Student: The target is bacteriohemerythrin from Plebeiobacterium.

Target sequence: MAIIKWNESYNLNIKIIDEQHKKLVDMINEFYLEIQNKSSNELIGDLIKKMKEYISFHFKTEEELLERSGYKNLLEHKVKHKEFTDKVANLEERFLNGRMVLSFEITNFLKDWLITHIQKSDKDYVSSVLN

Starting minibinder: MDEEERRRALEFLRKLKELLRDFERKKDTREEIITLLKLAVADFRDLFSGEISEQFEEAFRDVISGRLDARSMIKLMIRILDKMIDELLSQ

A model of the two together, with the target as the first chain:
């Protein structure tokens, strides 16, 4: 019943980042499960809020690592982080104000973003951080 | 339907169509597609009634049984939305 199954290819071998990515996967899978169980809007809203907060915490951790490593594409990476943060805030605002937000829209967005973030954006910085 | 209601309906259907086109372009596995289609069918049941929602549910049953390819169901959903958009534009 999980929408994201952890795959070995998601490991960047940067322990703190791998741990935070696994936590994000768990949160997205919990969100999917609660939608399937038709949980209350209050519980679903709390999950969106918790994901938004953890995402901000995770992005701060990543950006600090990238700054320390001298990763040359840090500004581009931050732009992608901001775009995602703004989208999550928009979805949360629409949900809390009773505007229509499709379960498919939120779930697909979170899944695609996290997988793409790990496999494309984050893999680009691994050599800078580990060297 | 007044002009404001038609405008909102068109914007909504066009948004749904774009979401499905983005989904169609992804290289998800069959299982990943089915997982997301289950959510989409449930959303569309709440949004559409009668024959339209039954078409989506029948298509999903066909995907589960192997009678319909999962990506073909995405295309079918887009075609139904296009028909609904065309009907609104012809009013």
């Amino acid at each position: 019943m999980a929408i994201i199954k952890w795959n070995e290819s998601y490991n960047l071998n940067i322990k703190i980042i791998d741990e935070q990515h696994k936590k994000l996967v768990d949160m997205i899978n919990e969100f999917y499960l609660e939608i399937q169980n038709k949980s209350s809007n209050e519980l679903i809203g709390d999950l969106i809020k918790k994901m938004k907060e953890y995402i901000s915490f995770h992005f701060k951790t990543e950006e600090e690592l990238l700054e320390r490593s001298g990763y040359k594409n840090l500004l581009e990476h931050k732009v992608k982080h901001k775009e995602f943060t703004d989208k999550v805030a928009n979805l949360e605002e629409r949900f809390l104000n009773g505007r229509m937000v499709l379960s498919f829209e939120i779930t697909n967005f979170l899944k695609d973003w996290l997988i793409t973030h790990i496999q494309k954006s984050d893999k680009d910085y691994v050599s800078s951080v580990l060297n | 339907m007044d002009e404001e209601e038609r405008r909102r309906a068109l914007e909504f259907l066009r948004k749904l169509k774009e979401l499905l086109r983005d989904f169609e372009r992804k290289k998800d596995t069959r299982e990943e597609i089915i997982t997301l289609l289950k959510l989409a069918v449930a959303d569309f049941r709440d949004l559409f009634s009668g024959e339209i929602s039954e078409q989506f549910e029948e298509a999903f049953r066909d995907v589960i049984s192997g009678r319909l390819d999962a990506r073909s169901m995405i295309k079918l959903m887009i075609r139904i939305l296009d028909k609904m958009i065309d009907e609104l534009l012809s009013q």

All structures and changes in binding here come from computation, not measurement.

The binder's Leu39, in helix 2, rests against the target's Tyr32, Ile35, Phe104 and Thr107. If the binder carries L39M, does binding get stronger?

Tutor: No, it is predicted to weaken instead. The candidate has no reliable bound position, so its contacts are unknown. Leucine's compact branch may fit this largely hydrophobic patch better than flexible methionine. The starting design stays the reference, the best so far, on which each candidate is built.

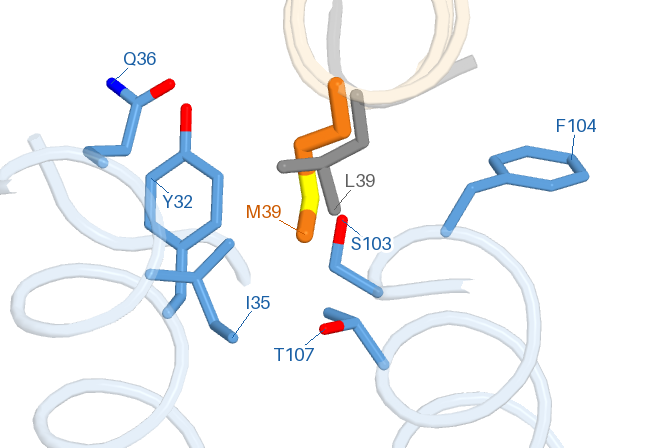
L39M near the target's Tyr32, Ile35 and Phe104, with the old side chain gray, the new one orange and target residues blue. The close-ups each come from a single predicted structure, whose polar contacts are dashed; the text counts only contacts that most of the models share.

Student: The binder's Leu36, also in helix 2, touches the target's Ile3, Phe104 and Asn108. Does L36H weaken binding?

Tutor: Yes, in the prediction it does, and no convincing complex emerges. Histidine's rigid, polar ring probably suits the greasy Ile3 and Phe104 poorly.

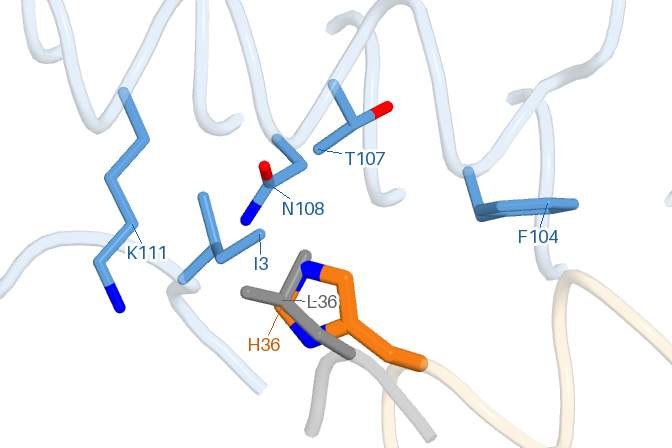
L36H beside the target's Ile3, Phe104 and Asn108.

Student: In helix 1, the binder's Lys15 forms a salt bridge with the target's Glu105 but lies near its positive Arg94. What is the net effect of K15E?

Tutor: A net loss in predicted binding, with the binder's placement uncertain. Reversing the charge could attract Arg94, but turning the Glu105 bridge into repulsion likely costs more.

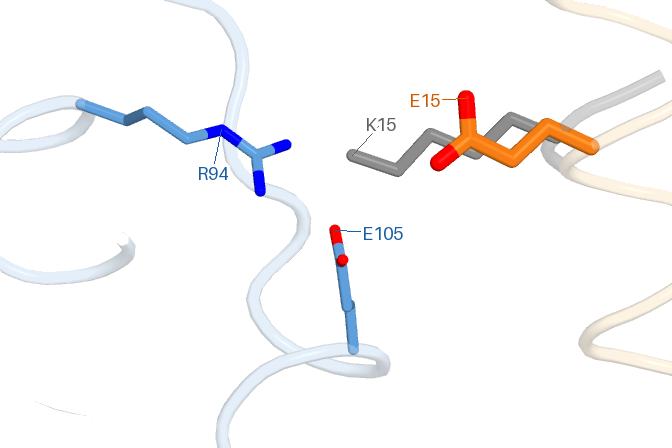
K15E with the target's Arg94 and Glu105.

Student: Back at the binder's Leu36, against the target's Ile3, Phe104 and Asn108, is binding impaired by L36Q?

Tutor: Yes, modelled binding is impaired, with no dependable arrangement to inspect. Glutamine is flexible but polar, which suggests that this position needs a hydrophobic side chain.

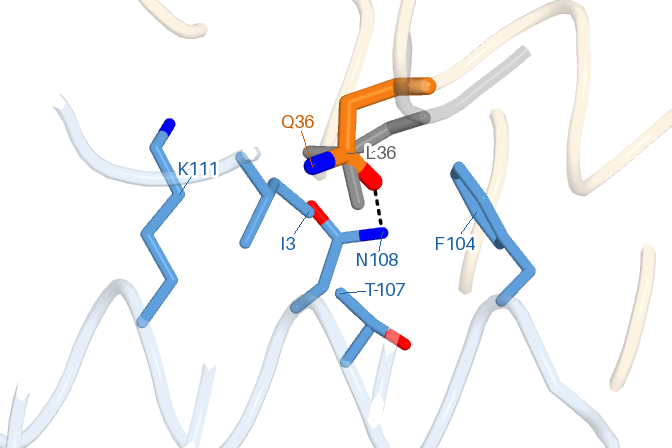
L36Q beside the target's Ile3, Phe104 and Asn108.

Student: The binder's Leu47, late in helix 2, leans on the target's Leu102. Would L47T make binding stronger?

Tutor: No, it is expected to weaken, and the docking becomes doubtful. Threonine may be too short and polar for that loop contact, and it favors helices less than leucine does.

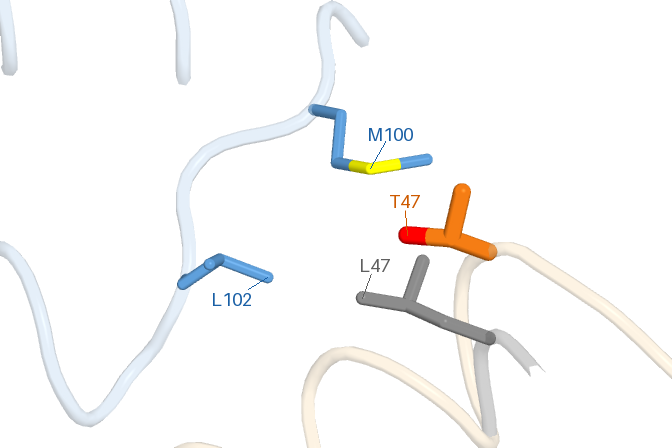
L47T laid onto the reference's pose, near the target's Met100 and Leu102.

Student: The binder's Lys38, in helix 2, lies against the target's Gln36. Does K38N weaken binding?

Tutor: Yes, computed binding falls. No trustworthy structure shows why, though the shorter asparagine may fail to reach Gln36 or may unsettle the helix.

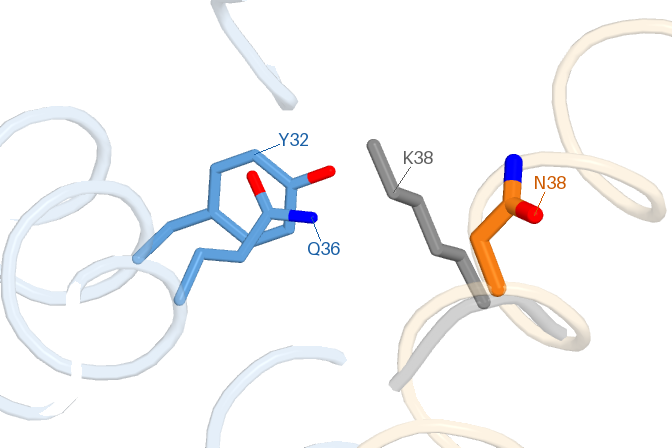
K38N near the target's Tyr32 and Gln36.

Student: What is the net effect of L39N, replacing the binder leucine that meets the target's Tyr32, Ile35, Phe104 and Thr107?

Tutor: A predicted net loss, with no clear binding mode. Burying a small amide among these side chains would probably strip away its water with little in return.

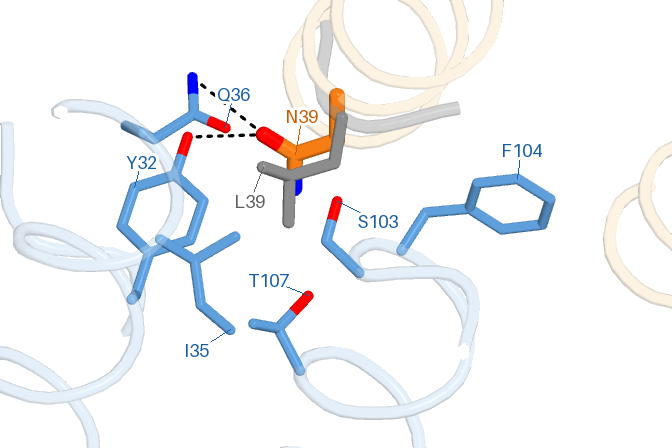
L39N among the target's Tyr32, Ile35, Phe104 and Thr107.

Student: The binder's Ala40, in helix 2, touches the target's Phe104. Is binding impaired by A40W?

Tutor: Yes, the prediction has it impaired, and the binder cannot be placed with confidence. Alanine presumably leaves room for Phe104 that tryptophan would fill.

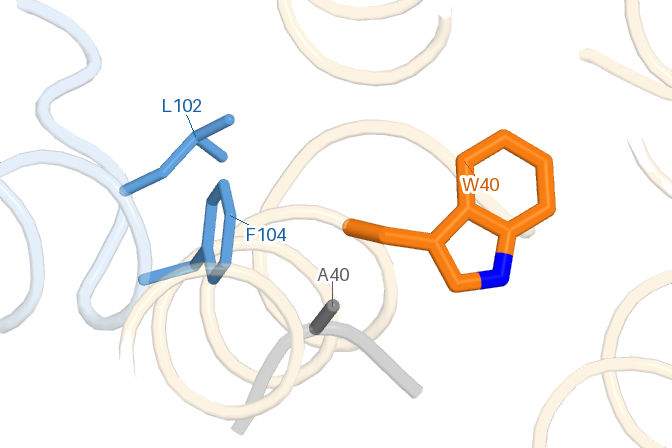
A40W laid onto the reference's pose, near the target's Leu102 and Phe104.

Student: The binder's Phe23 meets that same Phe104 from helix 1. Would binding get stronger with F23I?

Tutor: No, modelled binding weakens, and the complex is poorly defined. Isoleucine may lack the ring's reach toward Phe104, or support the binder's own helices less well.

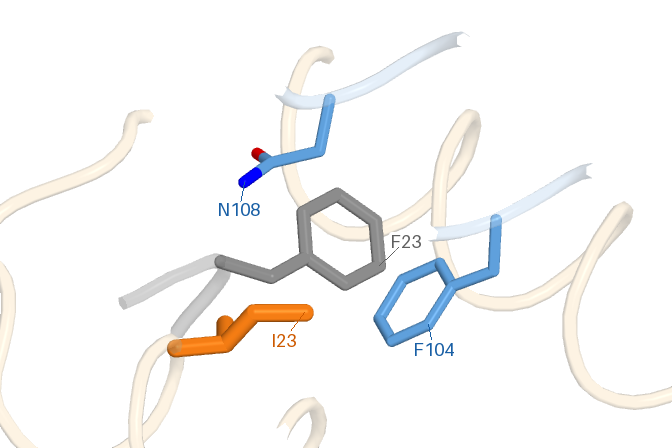
F23I near the target's Phe104 and Asn108.

Student: The binder's Thr35, in helix 2, sits against the target's Ile3 and Tyr32. Does T35A weaken binding?

Tutor: No, it strengthens predicted binding, and this candidate becomes the reference. Ala35 keeps both contacts and its backbone gains a hydrogen bond to Tyr32, although the binder's Leu16 loses touch with the target's Leu102. A smaller, helix-favoring residue may let the backbone settle closer.

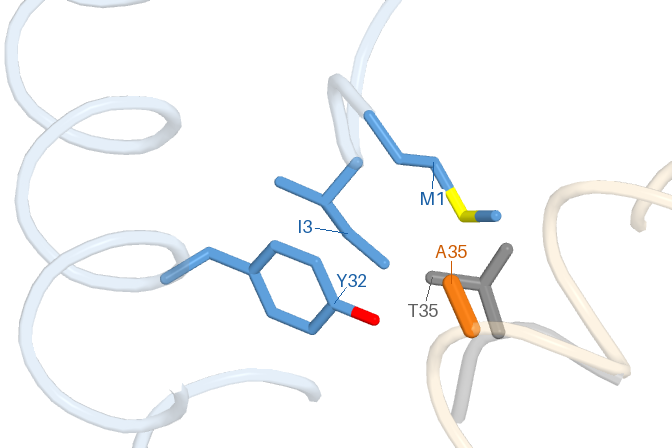
T35A with the target's Met1, Ile3 and Tyr32.

Student: In this reference, the binder's Leu20, in helix 1, only grazes the target's Phe104. What is the net effect of L20V?

Tutor: A net loss in computed binding, so Leu20 stays. Val20 makes no consistent contact with the target. Losing so faint a touch explains little; leucine may also brace the binder's core.

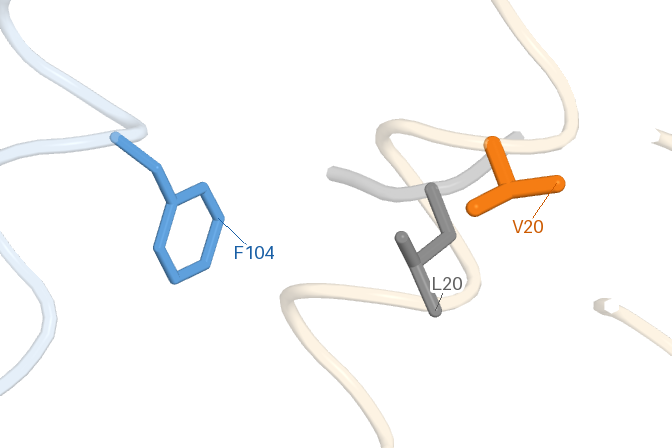
L20V near the target's Phe104.

Student: The binder's Leu36 now contacts the target's Ile3, Phe104, Thr107 and Asn108. Is binding impaired by L36M?

Tutor: Yes, on this reference it is predicted to be impaired, and the mutation is dropped. Met36 keeps the same partners. Elsewhere, the binder's Glu32 trades packing against the target's Lys111 for a salt bridge, binder Asp28 is no longer near the like-charged target Asp112, and binder Lys38 loses a hydrogen bond to target Gln36. These mixed shifts offer no clear explanation.

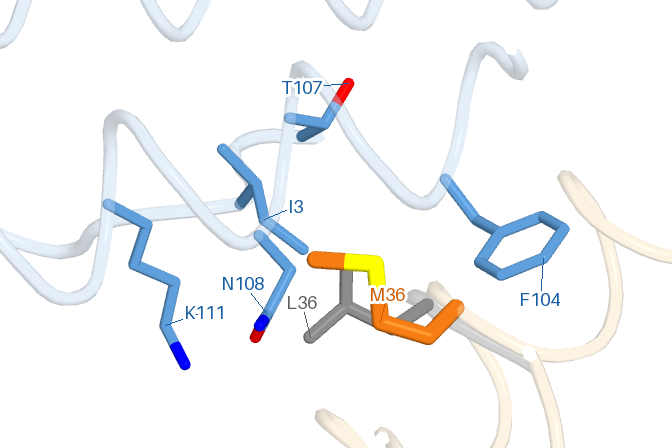
L36M among the target's Ile3, Phe104, Thr107 and Asn108.

Student: The binder's Lys26, late in helix 1, forms a salt bridge with the target's Asp112. If the binder carries K26R, does binding get stronger?

Tutor: Yes, predicted binding gets much stronger. Arg26 keeps the bridge, hydrogen-bonds to the target's Asn108 and lies against its Lys111, Asp112 and Ile115, despite sharing Lys111's charge. The binder also gains a salt bridge from Arg25 to target Asp112, and hydrogen bonds from Asp22 to target Asn108 and from Glu32 to the backbone of target Lys5.

Glu32 stops packing against Lys111, while the binder's Lys15 and Asp28 escape like charges on the target. Arginine's broad, hydrogen-donating tip plausibly organizes this polar network. The reference now carries T35A and K26R.

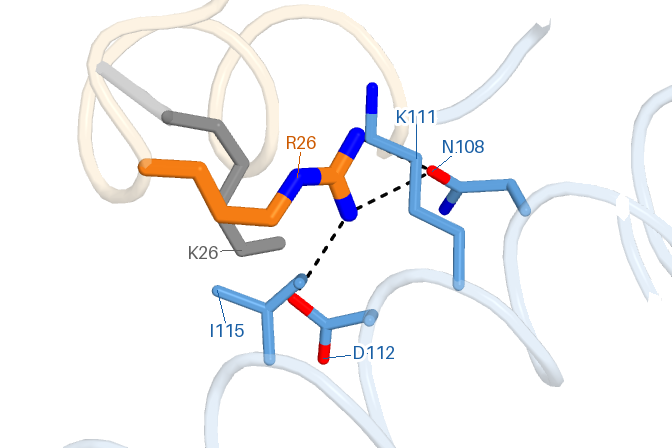
K26R with the old binder laid onto the new pose, beside the target's Asn108, Lys111, Asp112 and Ile115.

Student: Here the binder's Leu47 just brushes the target's Met100 and Leu102. Does L47Y weaken binding?

Tutor: Yes, modelled binding drops sharply, so Leu47 stays. Tyr47 rests on Met100 and binder Leu39 gains contact with target Ile35. However, binder Asp46 loses its salt bridge to target Lys38, and binder Lys15 no longer packs against target Glu105. The bulky ring may nudge the binder out of alignment.

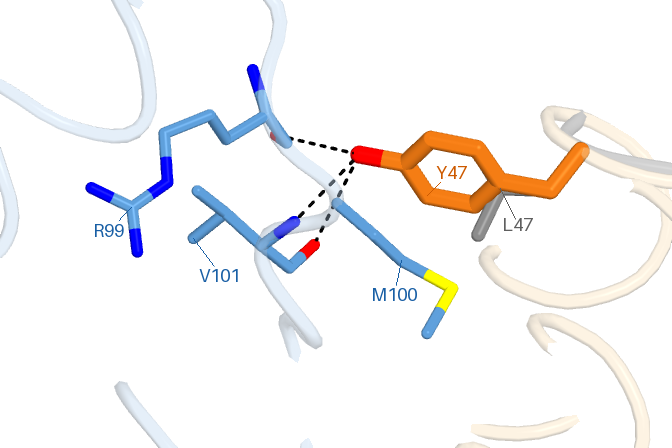
L47Y with the old binder laid onto the new pose, near the target's Arg99, Met100 and Val101.

Student: The binder's Leu36 still touches the target's Ile3, Phe104, Thr107 and Asn108. What is the net effect when the present reference takes L36M?

Tutor: A net gain in predicted binding, so L36M joins the reference. Met36 has the same partners, and binder Leu39 gains contact with target Ile35. The two L36M candidates differ only by K26R, so Arg26 may seat the binder in a way that suits a longer, still hydrophobic side chain.

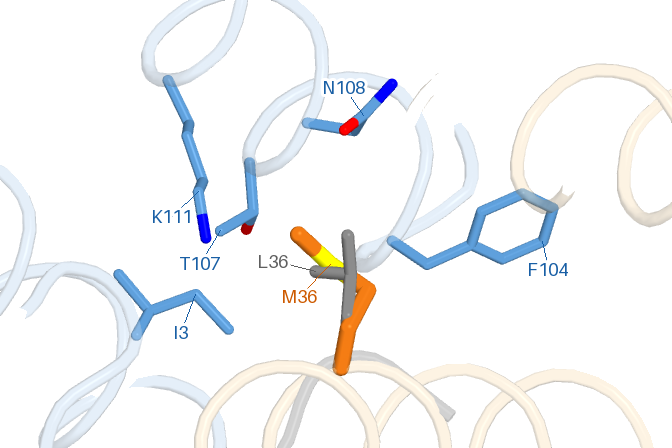
L36M beside the target's Ile3, Phe104, Thr107 and Asn108.

Student: The binder's Leu39 now nestles among the target's Tyr32, Ile35, Ser103, Phe104 and Thr107. Is binding impaired by L39W?

Tutor: Yes, computed binding is severely impaired, and no credible complex remains. Tryptophan is probably too large. Together with L39M and L39N, this suggests that the site needs leucine's shape as well as its hydrophobicity.

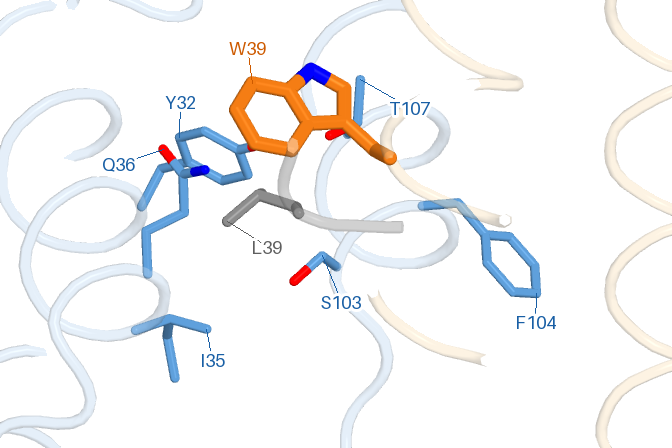
L39W among the target's Tyr32, Ile35, Ser103, Phe104 and Thr107.

Student: Which design is best overall?

Tutor: The one carrying K26R, T35A and L36M. It is predicted to bind far better than the starting design, and its interface is modelled with confidence.

Its sequence: MDEEERRRALEFLRKLKELLRDFERRKDTREEIIAMLKLAVADFRDLFSGEISEQFEEAFRDVISGRLDARSMIKLMIRILDKMIDELLSQ

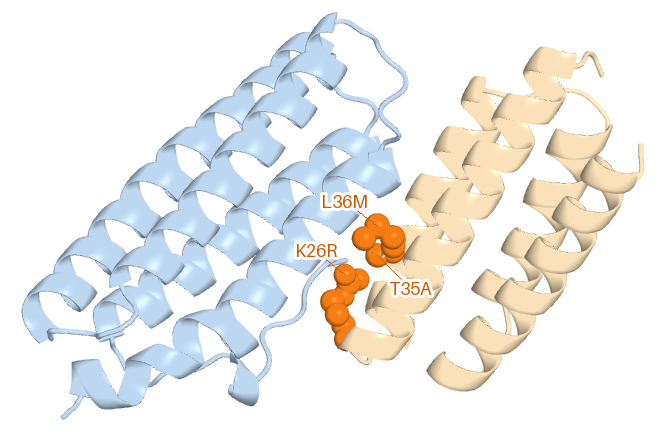
The whole final complex, with the target pale blue, the binder pale orange and side chains that differ from the start as orange spheres.

Student: So what does this target want from a binder?

Tutor: The predictions favor a close hydrophobic fit around the target's Phe104, supplied by the binder's Phe12, Leu16, Leu19, Met36, Leu39 and Ala40. On the binder, they prefer leucine at 39, small alanines at 35 and 40, and a nonpolar residue at 36, where methionine beats leucine only with Arg26 present.

Around that core they favor long polar side chains, above all the binder's Arg26, which joins its Asp22 and Arg25 in engaging the target's Asn108 and Asp112. The binder's Lys15 pairs with target Glu105, and its Asp28 and Glu32 with target Lys111. Binder Asp43 hydrogen-bonds to the backbone of the target's Ser103 and Phe104, though no candidate tests its importance.

They disfavor polar residues at binder positions 36 and 39, large rings at 39, 40 and 47, a negative charge at 15, and shorter side chains at 20, 23, 38 and 47.